Side-chain substitutions in an antibody Fv against EsaB

This site on EsaB, a type VII secretion accessory factor from Staphylococcus aureus, poses a mixed chemical problem. Leucine, valine and proline side chains lie among acidic and polar groups, and the N-terminal stretch adds a methionine and a run of polar residues. A binder has to cover the nonpolar surface without leaving buried polar groups unpaired.

Target sequence: MNQHVKVTFDFTNYNYGTYDLAVPAYLPIKNLIALVLDSLDISIFDVNTQIKVMTKGQLLVENDRLIDYQIADGDILKLL

Starting Fv: VH: QITLKESGPTLVKPTQTLTLTCTFSGFEKPDPFDPTSWIRQPPGKALEWLASILNIGYKTYNPSLKSRLTVTKDTSKNQVVLTMTNMDPVDTATYYCARYDTDNEEYWGQGTLVTVSS VL: DIQMTQSPSSLSTSVGDRVTITCRASQDISNYLAWYQQKPGKAPKLLIYDASTLKSGVASRFSGSGSGTDFTFTISSLQPEDVATYFCQQYYEVPVTFGQGTKLEIK

The two are predicted to dock like this:
Amino acid sequence: MNQHVKVTFDFTNYNYGTYDLAVPAYLPIKNLIALVLDSLDISIFDVNTQIKVMTKGQLLVENDRLIDYQIADGDILKLL
Amino acid sequence: QITLKESGPTLVKPTQTLTLTCTFSGFEKPDPFDPTSWIRQPPGKALEWLASILNIGYKTYNPSLKSRLTVTKDTSKNQVVLTMTNMDPVDTATYYCARYDTDNEEYWGQGTLVTVSS
Amino acid sequence: DIQMTQSPSSLSTSVGDRVTITCRASQDISNYLAWYQQKPGKAPKLLIYDASTLKSGVASRFSGSGSGTDFTFTISSLQPEDVATYFCQQYYEVPVTFGQGTKLEIK
């Protein structure tokens, strides 16, 4: 069994769209952001490793993990 | 229909390198973060996770074995390959590959027994 | 690494009996615990995930409970086809780790 969560990533601060993905909840945010951007062929120079959980008002930083913040299916994660 | 099958040698001599291939089919709409994992089970003992690789290529290894393990994928052949160096009789086990889809359904191969002896 | 300790290591009981197996994690794993059934010569089969959620298609006599470090797996009324080894798995962190198993037999 592996822990994945179905979330929406919002990259609109960088003039990209929103994307629904099932992602590993156990990865640090810095690694997760890099993998998600790579999977979408998105290049962002000097990417910020901060995510706002728009559905819960939480801030996650580079070494935080989704699994530790009870991120649930349907949550929206905006790259700041 | 979803299938997974492990293939490779069933007898290996100490110090040799083991190479196992997991061949899978029937996964519709693969997700870049779907994992394929290698797990082994020595006879009569607990399962031990060895390594995983995501479809996108991100790899994780059991820290206790990481110096001996390599996991790779060949997406065009629907294959994931495990290499384990410097085999020893204590590595005798049934080796499984397992994979799951975006609906968190979990699929296991039948397993292959690998015996390490002189 | 998170160690998973199961109890008992083996159990022999009668058809219709209630079976209880416990699993203890060496640290808090929240509810990220699965229970598997394994019959001889077969791959493991997932029965329960997230400590208490029954996988689709699994018989309702199987159940799980607990959170944190202490977890319980229960078969409410043992059936002949339930002869197997049962084990827990934590997936809170890498490396994922498994209990040593409980061998269940019928008298």

All structures and binding outcomes here come from computation, not experiment. Binder residues are marked HC (heavy chain) or LC (light chain), and unmarked residues belong to EsaB. Numbering is sequential along each chain. Each variant is built on the parent, the best design so far.

The first substitution is LC Val94Met, in CDR-L3, where the valine has no steady contact with the target. Predicted association is slightly favored over the starting design, and this variant becomes the parent. The methionine lies against Tyr26, and HC Tyr100 gains a hydrogen bond to the Met1 backbone. Covering part of the Tyr26 ring may explain the small gain.

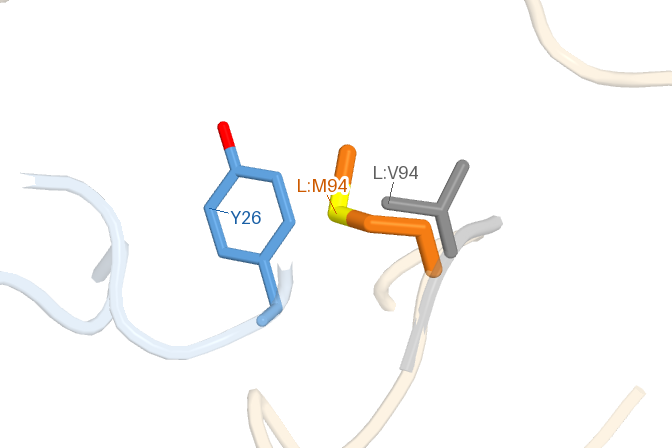
LC Val94Met near Tyr26, with the old side chain gray, the new one orange and the target blue. The close-ups each come from a single predicted structure, whose polar contacts are dashed; the discussion ignores those that don't recur across predictions.

HC Tyr100Thr comes together with LC Met94Pro. The CDR-H3 tyrosine rests on Met1 and Asn2 and hydrogen-bonds to their backbone, while the LC methionine touches Tyr26. Under this pair, modelled binding is better, and both substitutions are carried forward. The threonine only grazes Asn2, and the proline keeps contact with Tyr26. Met1 loses several hydrogen bonds but settles against HC Ile39, HC Glu106 and HC Trp108. The smaller threonine may make room for the target's N-terminus, though neither substitution can be credited alone.

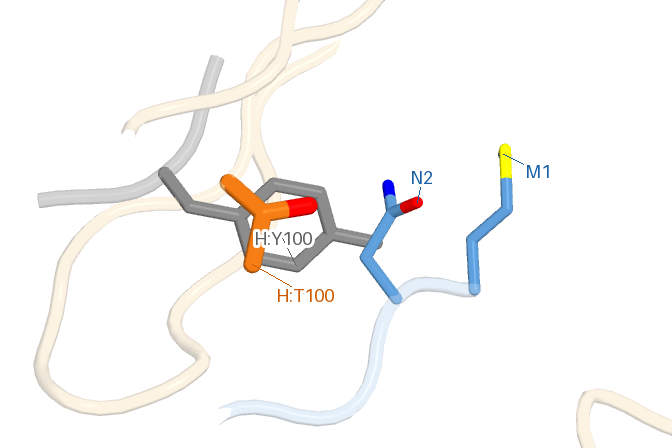
HC Tyr100Thr beside Met1 and Asn2.

HC Thr100His replaces the threonine that skims Asn2. The predicted outcome for engagement is a loss, so threonine stays. The histidine presses on Met1, which parts from HC Ile39, HC Glu106 and HC Trp108. A ring here probably competes with Met1 for space, as the tyrosine may have done.

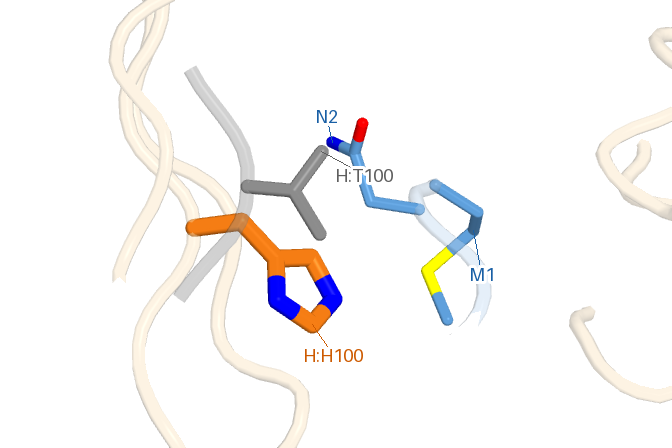
HC Thr100His beside Met1 and Asn2.

The next variant combines HC Pro35Glu with LC Pro94Met. The CDR-H1 proline sits against Asn2 and His4, and the LC proline against Tyr26. Computed association is strongly favored over the parent, and both are kept. The glutamate contacts Tyr26 and hydrogen-bonds to it, while the restored methionine only brushes Asn2 and Tyr26. HC Leu54 now reaches Pro24, and the HC Asp101 backbone bonds to His4. A carboxylate is a good partner for a tyrosine hydroxyl, which could explain the gain, but the glutamate is not tested alone.

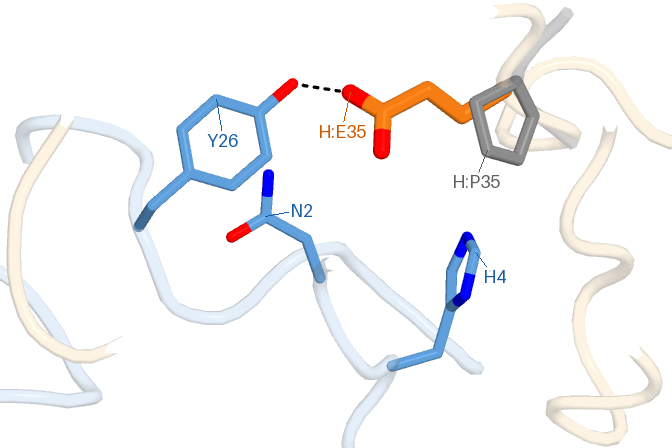
HC Pro35Glu with Asn2, His4 and Tyr26.

HC Ile56Arg is paired with HC Thr100His. The CDR-H2 isoleucine lies along a target helix at Leu35, Asp38 and Ser39, and the threonine in this parent touches His4. With these substitutions, binding is predicted to be far worse, and the parent stands. The arginine forms a salt bridge with Asp38 but leaves Leu35. The histidine contacts Asn2, Gln3 and His4, while the links from HC Asp101 to His4 and HC Asp103 to Lys6 disappear. Lost nonpolar contact and crowding in CDR-H3 may both contribute.

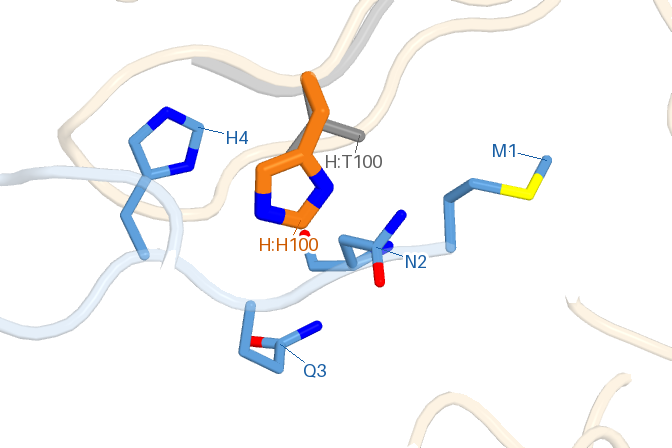
HC Thr100His with Met1, Asn2, Gln3 and His4.

HC Glu106Tyr changes a CDR-H3 residue that touches Met1 and hydrogen-bonds to its backbone. The modelled result is a loss of engagement, so glutamate is retained. The tyrosine still touches Met1 but makes no such bond, and HC Ile39 loses its contact with Met1. The start of the target chain seems to suit a compact hydrogen-bond acceptor better than a ring.

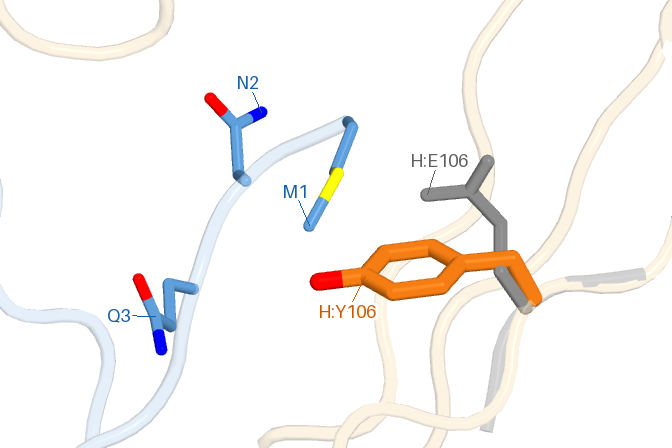
HC Glu106Tyr with Met1, Asn2 and Gln3.

HC Asn104Ser shortens a CDR-H3 side chain that lies against Gln3 and His4 and hydrogen-bonds to both. Predicted association is slightly disfavored relative to the parent, which is kept. Serine preserves the bond to Gln3 but no longer reaches His4, a plausible source of the small cost.

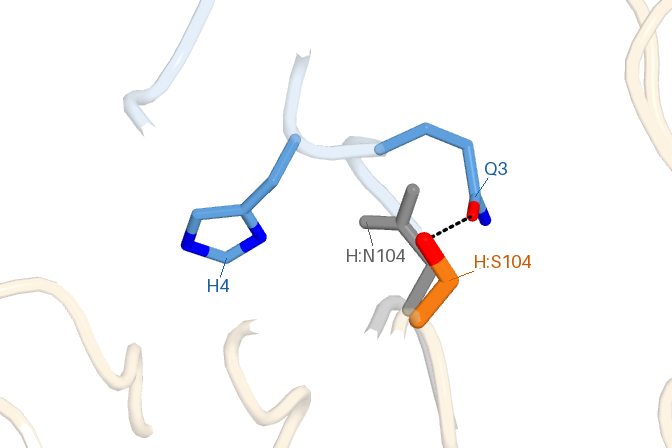
HC Asn104Ser beside Gln3 and His4.

HC Tyr58Thr and LC Tyr32Ile replace two aromatic residues, the first in CDR-H2 over Leu27, Asn31 and Leu35, the second in CDR-L1 against Ile67. Under these changes, computed binding is worse, and neither is adopted. The threonine scarcely reaches Leu35. The isoleucine keeps contact with Ile67, but LC Tyr92 loses it. Thinner coverage of either nonpolar patch could be responsible.

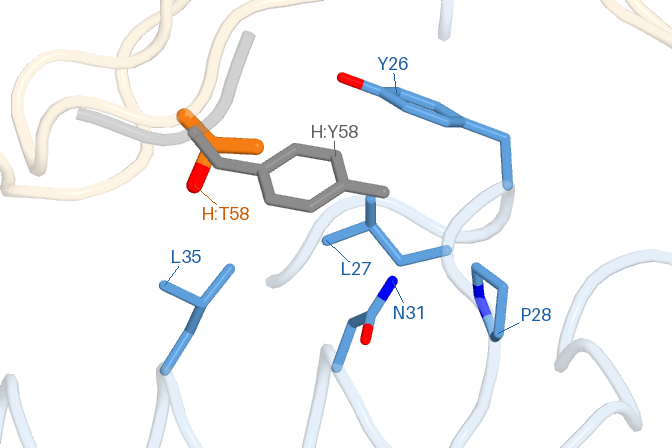
HC Tyr58Thr near Leu27, Asn31 and Leu35.

HC Asp103Tyr replaces the CDR-H3 partner in a salt bridge with Lys6. The predicted outcome is essentially no change in engagement, and the parent stays. The tyrosine finds no lasting contact, while LC Ser30 gains a hydrogen bond to Gln70. The salt bridge may be worth little, as is common for pairs exposed to water, or shifts elsewhere may offset its loss.

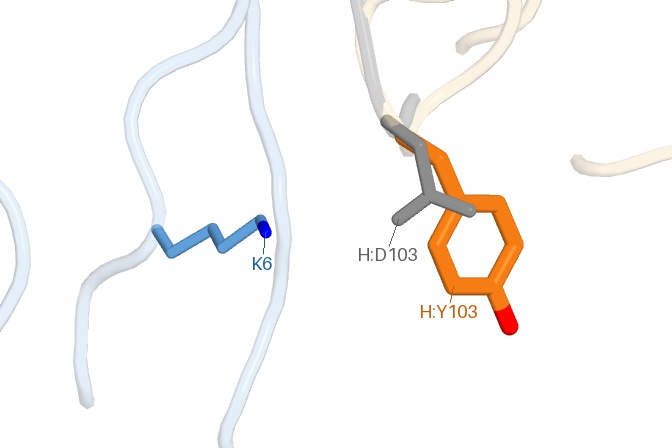
HC Asp103Tyr near Lys6.

HC Ile56Tyr alters the residue facing Leu35, Asp38 and Ser39. For this variant, modelled association is strongly disfavored, and isoleucine remains. The tyrosine touches Leu35 and hydrogen-bonds to Asp38, but Ser39 loses contact with this position, HC Pro32 and HC Phe33. HC Tyr58 also comes off Leu35. A larger side chain probably disturbs the fit of neighboring residues against the helix.

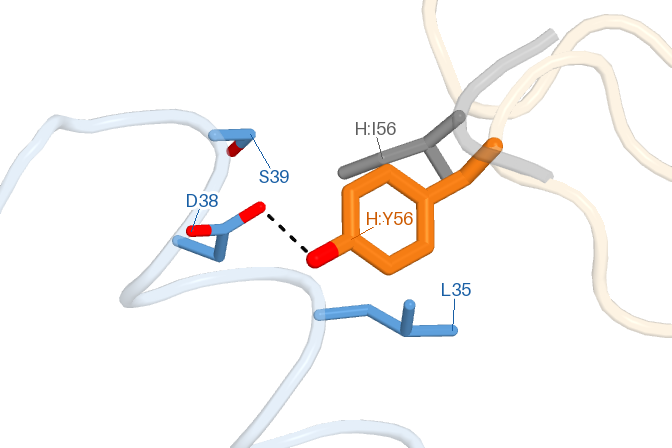
HC Ile56Tyr with Leu35, Asp38 and Ser39.

HC Phe33Thr accompanies HC Ile56Lys. The CDR-H1 phenylalanine nestles among Val23, Pro24, Leu35, Val36 and Ser39, adjoining the isoleucine's stretch of helix. The computed outcome is a large loss, and both are set aside. The threonine keeps the backbone bond to His4 and adds a bond to the Ala22 backbone, but of that cluster it touches only Pro24. The lysine contacts Leu35 and forms a salt bridge with Asp38. The new polar bonds apparently cannot repay the lost packing, though each substitution's share is unknown.

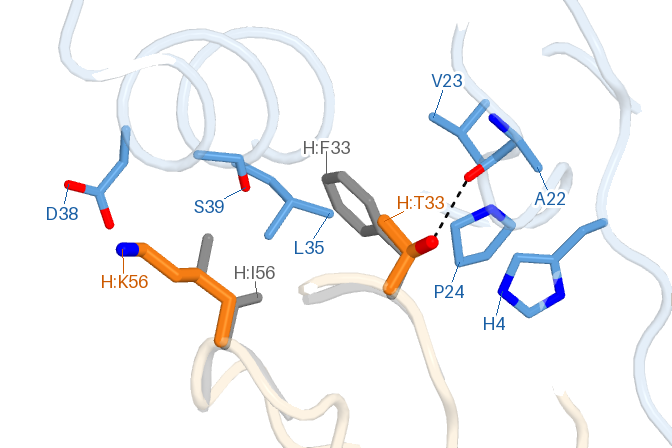
HC Phe33Thr and HC Ile56Lys with Ala22, Val23, Pro24, Leu35, Asp38 and Ser39.

HC Ser37Tyr and HC Thr60Tyr enlarge small residues in CDR-H1 and CDR-H2 that lightly touch Met1 and Tyr26, respectively. With both present, predicted binding is far worse, so the parent is unchanged. HC Tyr37 presses on Met1 and Asn2 and bonds to the Asn2 backbone, while HC Tyr60 has no steady partner. HC Glu35 loses its packing against Tyr26, and HC Asn104 its bond to Gln3. Crowding at the target's N-terminus is one possible cause, although HC Tyr60 may also contribute.

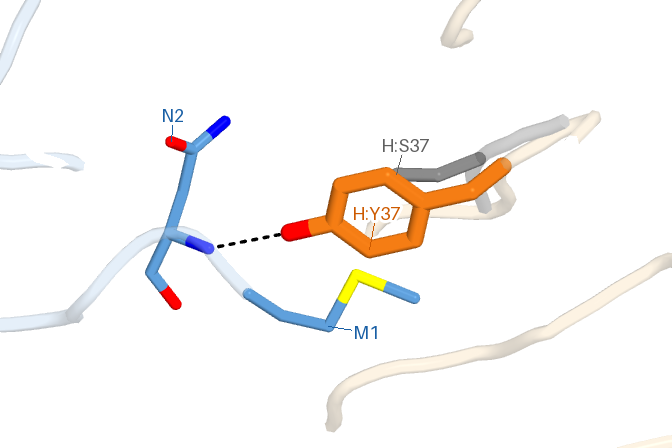
HC Ser37Tyr beside Met1 and Asn2.

HC Asp31Ser is combined with HC Tyr58Glu. The CDR-H1 aspartate makes no consistent contact, while the tyrosine covers Leu27, Asn31 and Leu35. Expected association is on par with the parent, and the pair is not carried forward. The serine stays clear of the target, and the glutamate retains only Leu35. The contacts do not explain this tolerance, but it cautions against blaming HC Tyr58Thr alone for the earlier loss.

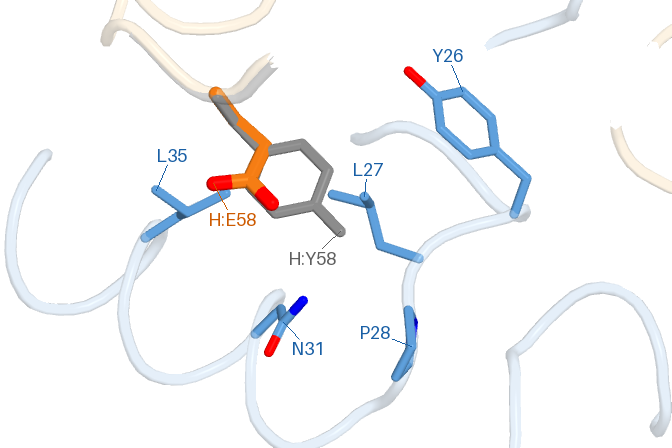
HC Tyr58Glu near Leu27, Asn31 and Leu35.

LC Ser30Asn is paired with LC Met94Pro. The CDR-L1 serine grazes Gln70, and the methionine brushes Asn2 and Tyr26. Under this pair, modelled binding is largely unaffected, and the parent is retained. The asparagine likewise grazes Gln70, the proline just reaches Arg65, and LC Glu93 gains a salt bridge with Arg65. Both substituted positions appear peripheral in this parent.

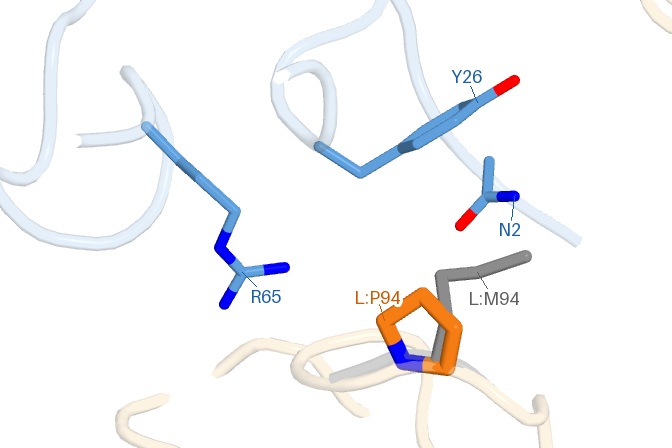
LC Met94Pro with Asn2, Tyr26 and Arg65.

The best design overall carries HC Pro35Glu, HC Tyr100Thr and LC Val94Met. It is predicted to bind far better than the starting Fv, and its interface is modelled with confidence.

Final Fv: VH: QITLKESGPTLVKPTQTLTLTCTFSGFEKPDPFDETSWIRQPPGKALEWLASILNIGYKTYNPSLKSRLTVTKDTSKNQVVLTMTNMDPVDTATYYCARTDTDNEEYWGQGTLVTVSS VL: DIQMTQSPSSLSTSVGDRVTITCRASQDISNYLAWYQQKPGKAPKLLIYDASTLKSGVASRFSGSGSGTDFTFTISSLQPEDVATYFCQQYYEMPVTFGQGTKLEIK

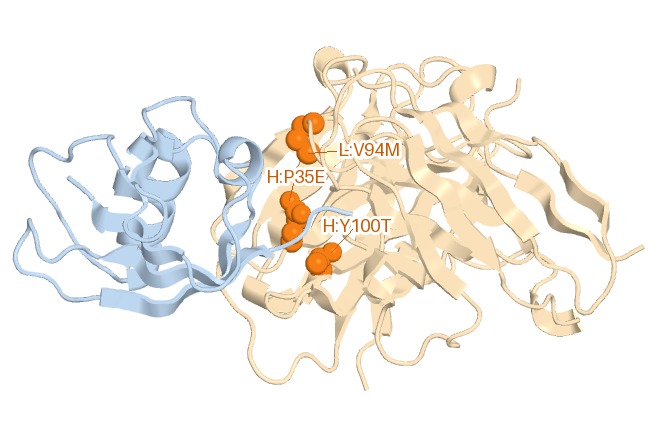
The final complex, with EsaB pale blue, the Fv pale orange and side chains that differ from the start as orange spheres.

The predictions favor close nonpolar packing around the target helix, with phenylalanine at HC 33 and isoleucine at HC 56. They also favor polar partners for the neighboring surface: HC Glu35 for Tyr26, HC Asn104 for Gln3 and His4, and HC Glu106 for the Met1 backbone. A small residue such as threonine suits HC 100. The evidence for HC 33 and HC 35 comes only from paired substitutions. HC 103 appears more tolerant, as do HC 31, HC 58, LC 30 and LC 94 in certain pairs. The models argue against rings at HC 100 and HC 106, and possibly HC 37, and against trading the fit of HC Ile56 for a longer side chain that bonds to Asp38.